Mutating a minibinder against a Ruminococcus DUF4440 protein

Our target was a DUF4440 domain-containing protein from Ruminococcus.

Target sequence: MLWREQKTNGMIYPESSEESAVLKAFETMQQAMIDKDMDTLDKVIKAGTIFTHMSGKQQTKAEYFAEIKNGTLNYYGYHIADLFISVDEDHAVLTCTTTLDANVYGFSGSWDLHTNAYFEKTNGEWIYCNNQER

Starting binder sequence: QSEAERNDRGLQVIRRALREAERARRENPSAEELDEFEEFYAVVKRYLRQLERKPGNSPEKRKFIRELRRLLRKAKRTIRAFRRVIERLERRRQ

Structure prediction before any mutation:
Amino acid sequence: MLWREQKTNGMIYPESSEESAVLKAFETMQQAMIDKDMDTLDKVIKAGTIFTHMSGKQQTKAEYFAEIKNGTLNYYGYHIADLFISVDEDHAVLTCTTTLDANVYGFSGSWDLHTNAYFEKTNGEWIYCNNQER
Amino acid sequence: QSEAERNDRGLQVIRRALREAERARRENPSAEELDEFEEFYAVVKRYLRQLERKPGNSPEKRKFIRELRRLLRKAKRTIRAFRRVIERLERRRQ
């Protein structure tokens, strides 16, 4: 069997320590959204990041966080498929299909999102710096 | 709780949102209320599109898709009407 074996749910795991660190940063962000851990979200998302919603609406970091805090957006779980990570020095791109279990404005469901997430390395840590489809 | 019960609850959420958007349009229209309703519409529409692509076509799923489509058409008409009101109000301020 190849050394790049899939370990769970069919996801292809990263091949390097930097790719693994980028995936960990992405998953930390997803889990913080689920837990409403605003301190962690603030640390793993670059200041000034703008989020683009499905409707094309743009939100500042503070506006997006407010929707998580006030219960407009509620996340319960995620699943990653078709994962690819590209690292170039202090910049990285993570692409995947993210399935989010959520309640939005009281409507519960599971959404498949095409994720194209950008990260930059700051003080040894990968920080999310651009929003993608959610 | 059964799939049918979850689906019915979801439809009731959409119906409530639609009633509230129609009331806001008539009584206290604002761009913020329209934007919130459009975001809700986009979320439900994406869910419907994904549901239509998944395999399996049980009677409960077909019923749910029919009702989602019907409510989304009503929501689209409400959005159009609401936008026209907002545009009229904005012209009067200029």

Every structure and binding outcome here was predicted by computation, and none was measured in an assay.

Let's begin with G10I, in the binder's first helix. On this prediction, it would make binding much weaker. The glycine had only grazed target F107, and with isoleucine the binder could not be placed reliably, so the contacts offered no explanation.

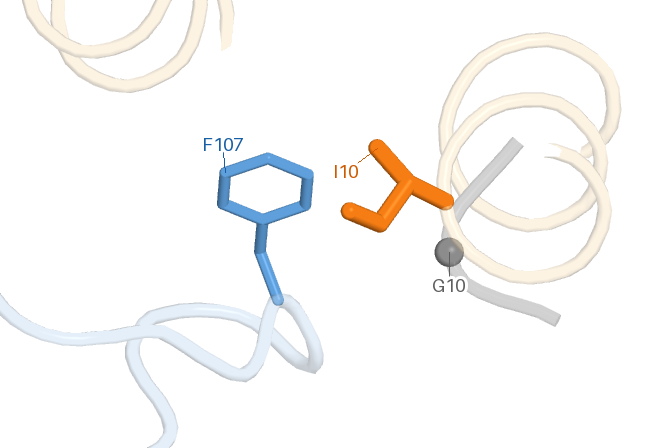
G10I beside target F107, with the old side chain gray, the new one orange and target residues blue. In every panel, a dashed line is a polar contact in that particular model; the text follows the consensus of the predictions, so the two can differ.

In the second helix, the Q50R mutant's predicted affinity sank far below that of the starting design. The glutamine had rested against target W111 and hydrogen-bonded to the backbone of target D112. Arginine left the docking uncertain, perhaps because it was too long for that arrangement.

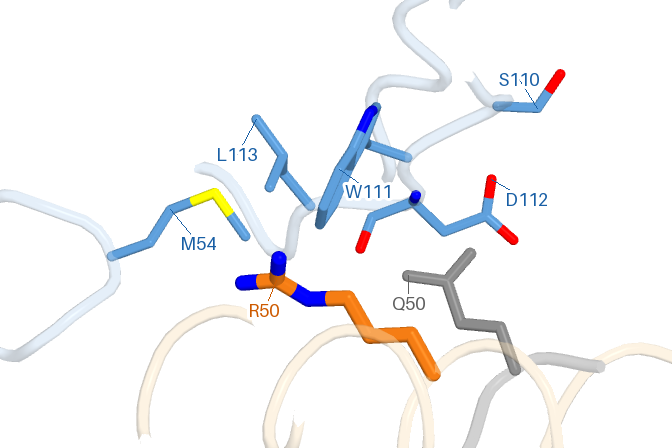
Q50R with target M54, W111 and D112.

At the same position, the model said Q50H weakened the interface. Histidine kept both interactions and leaned on target D112, which also gained a salt bridge to binder K54. The contacts did not account for the loss.

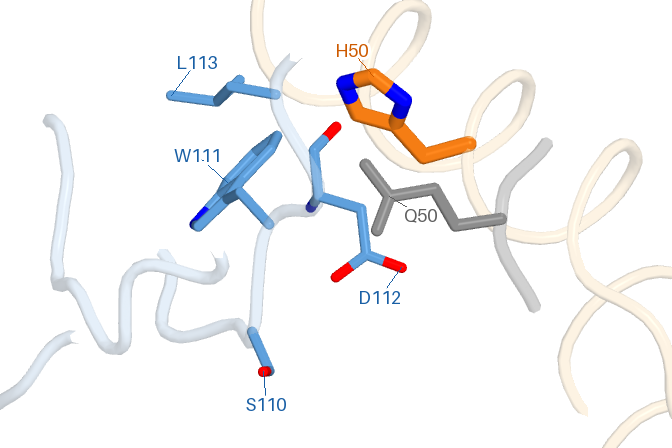
Q50H with target S110 through L113.

For F40Y, also in the second helix, the interface was predicted to bind worse. Phenylalanine had just brushed target Y105 and F107. Tyrosine pressed against both, but binder Y47 lost touch with target G109, so the added hydroxyl may have disturbed the fit.

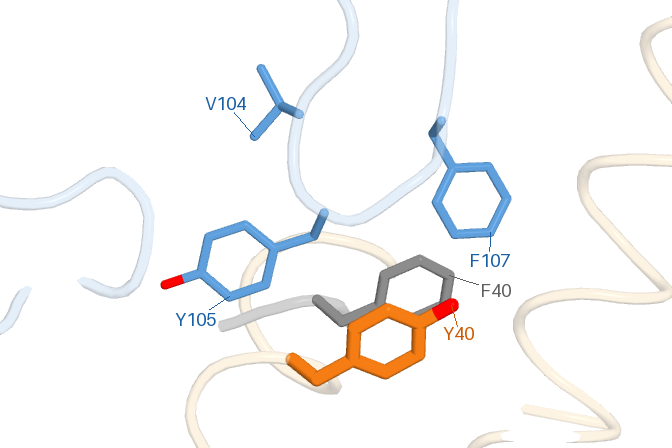
F40Y with target V104, Y105 and F107.

When R46L was modeled, further along that helix, the complex was greatly stabilized. Arginine had lain against target M54, whereas leucine met target W111, and binder Q50 came off that ring. A compact hydrophobic side chain presumably suited this nonpolar patch better than a long, charged one. This mutant replaced the starting design as the current lead.

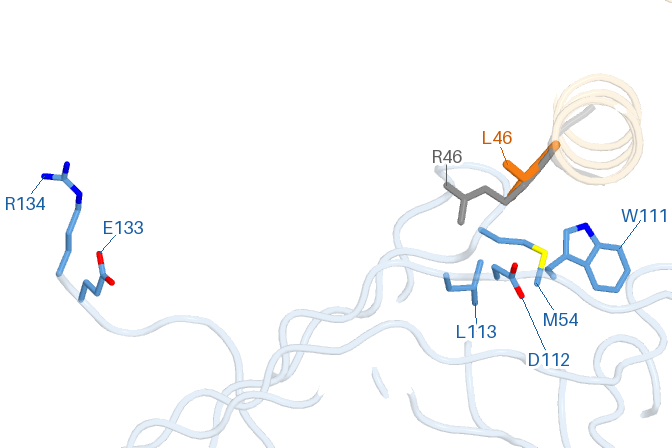
R46L with target M54, W111 and L113.

When we introduced V13N into the first helix, what we saw was much looser predicted binding. Valine had covered target G106 and F107, while asparagine scarcely reached G106. Binder L46 picked up target M54, but that apparently could not offset the lost nonpolar packing.

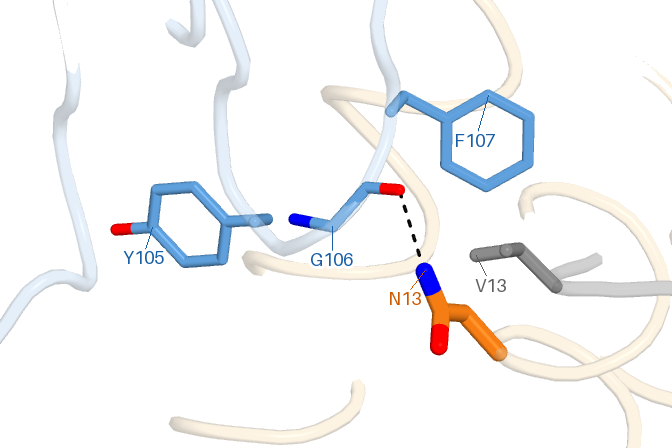
V13N with target Y105, G106 and F107.

Next came E39F/V44H/Y47Q in the second helix, which on this prediction would make binding much weaker. Binder E39 had formed a salt bridge with target K57, binder V44 had touched target F107, and binder Y47 had spanned target F107, G109 and W111. No dependable bound structure emerged, and we could not blame any one mutation.

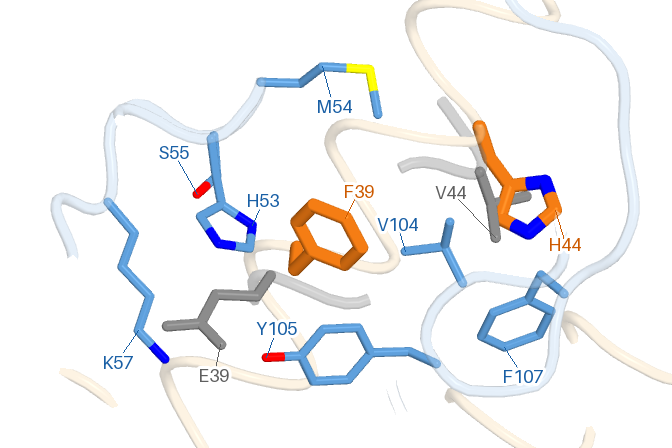
E39F and V44H with target K57, Y105 and F107.

With V13A/E39D/A42S, spread over both helices, computed affinity probably sank below the current lead's. Alanine largely withdrew from target G106 and F107. Aspartate kept the salt bridge to target K57 and hydrogen-bonded to target Y105, but left target S55, which binder position 42 still touched. The thinner packing at position 13 echoed V13N, although its share was not isolated.

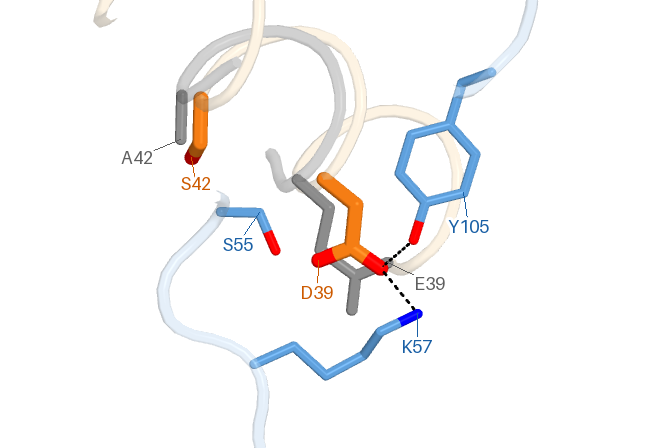
E39D and A42S with target S55, K57 and Y105.

The model said V13S/V43I/V44I greatly weakened the interface. The isoleucines in the second helix kept the valines' packing partners, and binder I43 added target H53, but its backbone hydrogen bond to target W111 disappeared. Serine only skimmed target G106 and F107. Either loss might have outweighed the extra packing that appeared elsewhere.

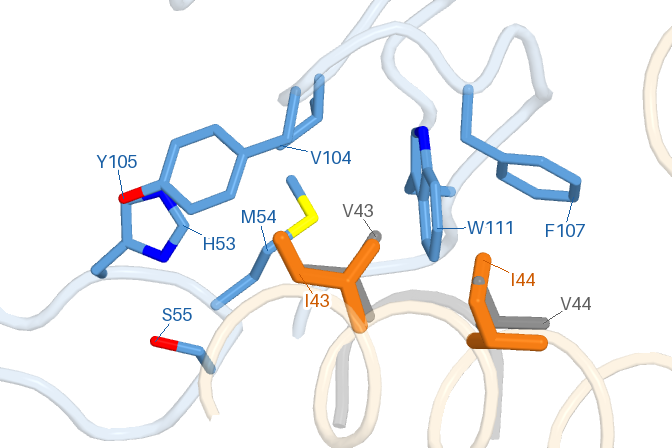
V43I and V44I with target H53, F107 and W111.

For V43W, the interface was predicted to bind better. Like valine, tryptophan touched target M54, V104, Y105 and W111, and it kept the backbone hydrogen bond, though it gave up target S55. Nearby, binder E39 traded its salt bridge for contact with target H53 and a hydrogen bond to the backbone of target M54. The broad ring plausibly filled this hydrophobic site more completely. The current lead became V43W/R46L.

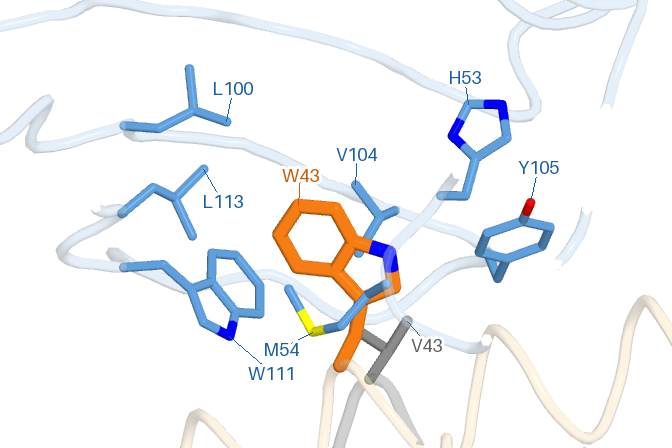
V43W with target M54, V104, Y105 and W111.

When E36L/E39F/A42M was modeled in the second helix, the complex was destabilized. Leucine stayed on target Y105 and methionine on target S55, but binder positions 42 and 43 both lost target M54. Phenylalanine turned toward target Q59, E67, T72 and L73, abandoning the glutamate's hydrogen bonds to target M54 and S55. Those bonds may have mattered, but the mutations were not separated.

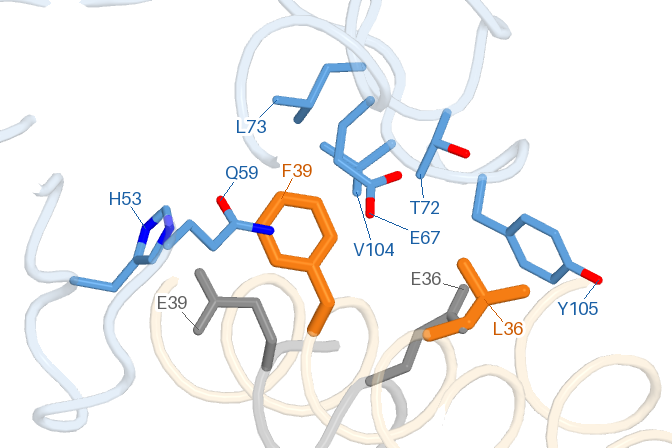
E39F and E36L with target H53, Q59, L73 and Y105.

When we introduced Y47F, what we saw was much looser computed binding. The ring still lay across target F107, G109 and W111, while binder E39 lost packing against target S55 and binder F40 gained it against target F107. The tyrosine hydroxyl seemed important, though these small shifts did not tell us why.

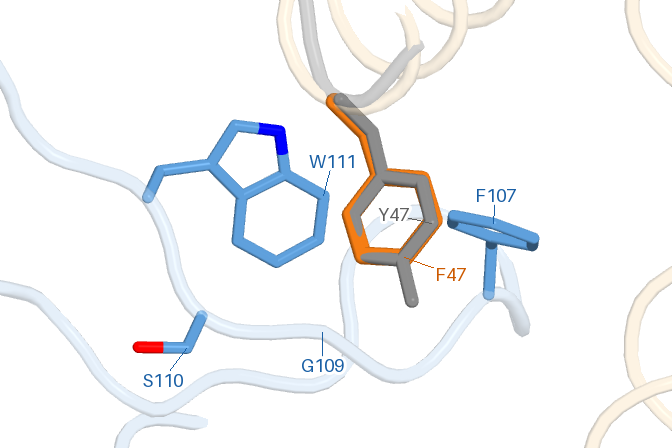
Y47F with target F107, G109 and W111.

Then came G10R/I14Y/E36N, which on this prediction would make binding stronger. In the first helix, arginine lay along target F107, which glycine had hardly reached, and hydrogen-bonded to the backbone of target S108. Binder positions 13 and 14 both left target F107, and the new tyrosine found no lasting partner. In the second helix, position 36 exchanged packing on target Y105 for a hydrogen bond to target K57. Binder F40 also settled onto target F107, and binder W43 reached target L100. The new hydrogen bonds may have helped, but the credit belonged to the group, and all three mutations joined the current lead.

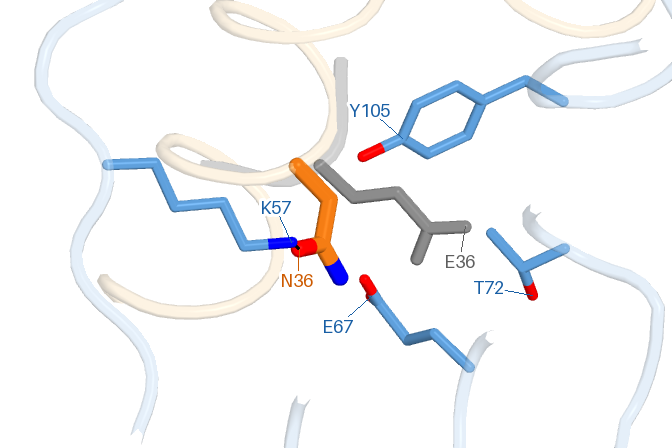
E36N with target K57, E67, T72 and Y105.

The E39Y mutant's predicted affinity sank far below the current lead's. Glutamate had hydrogen-bonded to the backbones of target M54 and S55 and to that serine's side chain. Tyrosine still touched target S55, K57 and Y105 but made none of those bonds, and binder W43 lost target L100. A bulky ring seemed a poor substitute for the carboxylate.

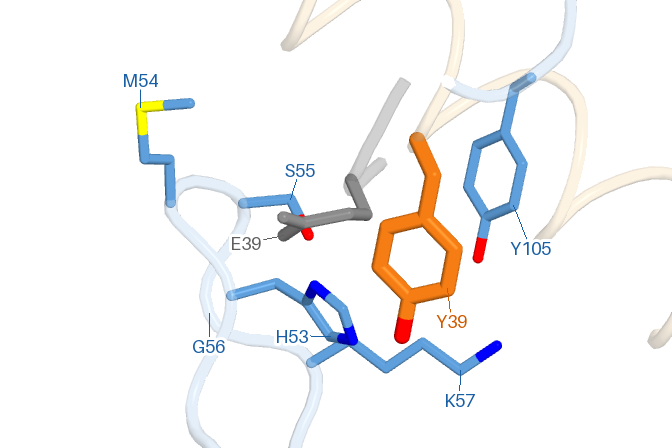
E39Y with target M54, S55, K57 and Y105.

At the same position, the model said E39I weakened the interface. Isoleucine kept contact with target H53, K57 and Y105, but its side chain could not accept hydrogen bonds from target M54 and S55. Again, this loop appeared to favor a polar partner.

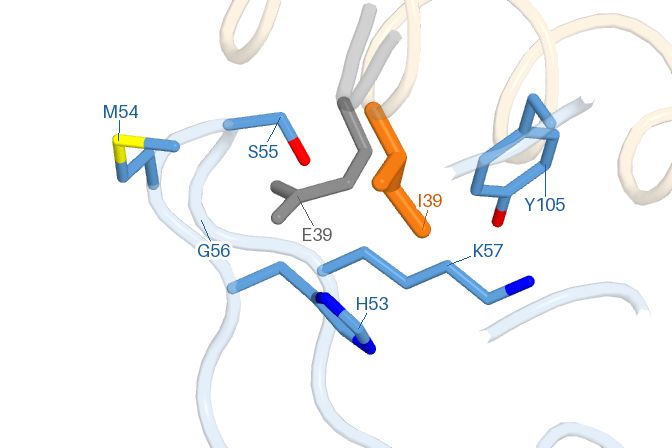
E39I with target H53, M54, S55 and K57.

For R10K/E39N/L46Y, the interface was predicted to bind far worse. These mutations replaced the arginine bonded to target S108, the glutamate holding the target's M54 and S55 loop, and the leucine against target M54 and W111. The resulting placement was too uncertain to show which change hurt.

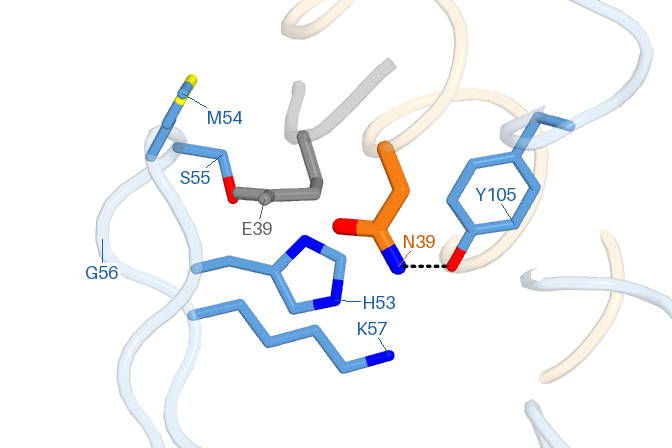
E39N with target M54, S55, K57 and Y105.

When D35Y was modeled, early in the second helix, the complex was destabilized. Aspartate had made only glancing contact with target S55 and K57. Tyrosine settled against target K57 and Q59, while binder E39 lost target K57 and binder W43 lost target L100. Packing at the edge may have come at the expense of the center.

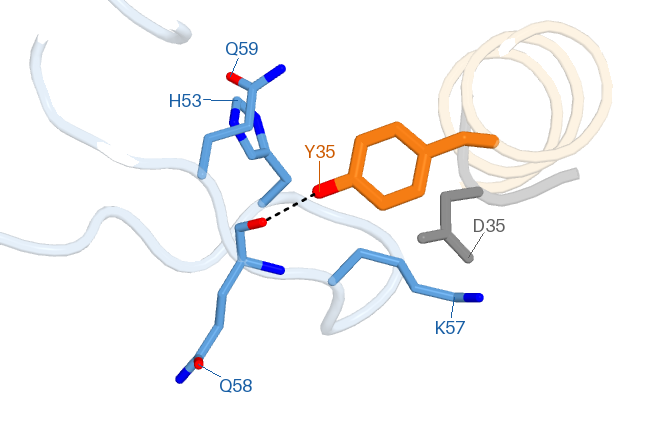
D35Y with target H53, K57, Q58 and Q59.

The best design overall was therefore G10R/I14Y/E36N/V43W/R46L, predicted to bind far better than the starting binder.

Final binder sequence: QSEAERNDRRLQVYRRALREAERARRENPSAEELDNFEEFYAWVKLYLRQLERKPGNSPEKRKFIRELRRLLRKAKRTIRAFRRVIERLERRRQ

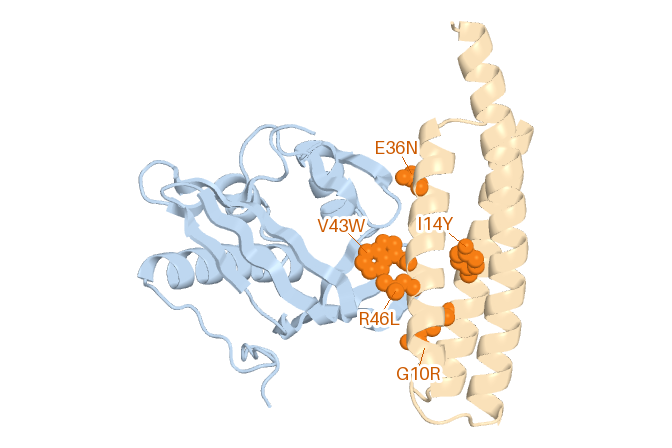
The whole final complex, with the target pale blue, the binder pale orange and side chains that differ from the start as orange spheres.

So what did this target want? The predictions favored hydrophobic side chains on the binder's second helix facing target M54 and W111, particularly tryptophan at 43 and leucine at 46. Around target G106 and F107, they favored binder V13 over smaller or polar replacements, phenylalanine at 40 and tyrosine at 47, with binder V44 packed alongside. Phenylalanine and tyrosine were not interchangeable at either position.

Around that core, the predictions favored hydrogen bonds to the target's backbone: binder E39 to target M54 and S55, and binder Q50 to target D112. Binder R10 and N36 added bonds to target S108 and K57, but were supported only as a package with binder Y14. The predictions argued against aromatic or aliphatic replacements at binder position 39, arginine or histidine at 50, isoleucine at 10 and tyrosine at 35, even where a mutation brought new contacts.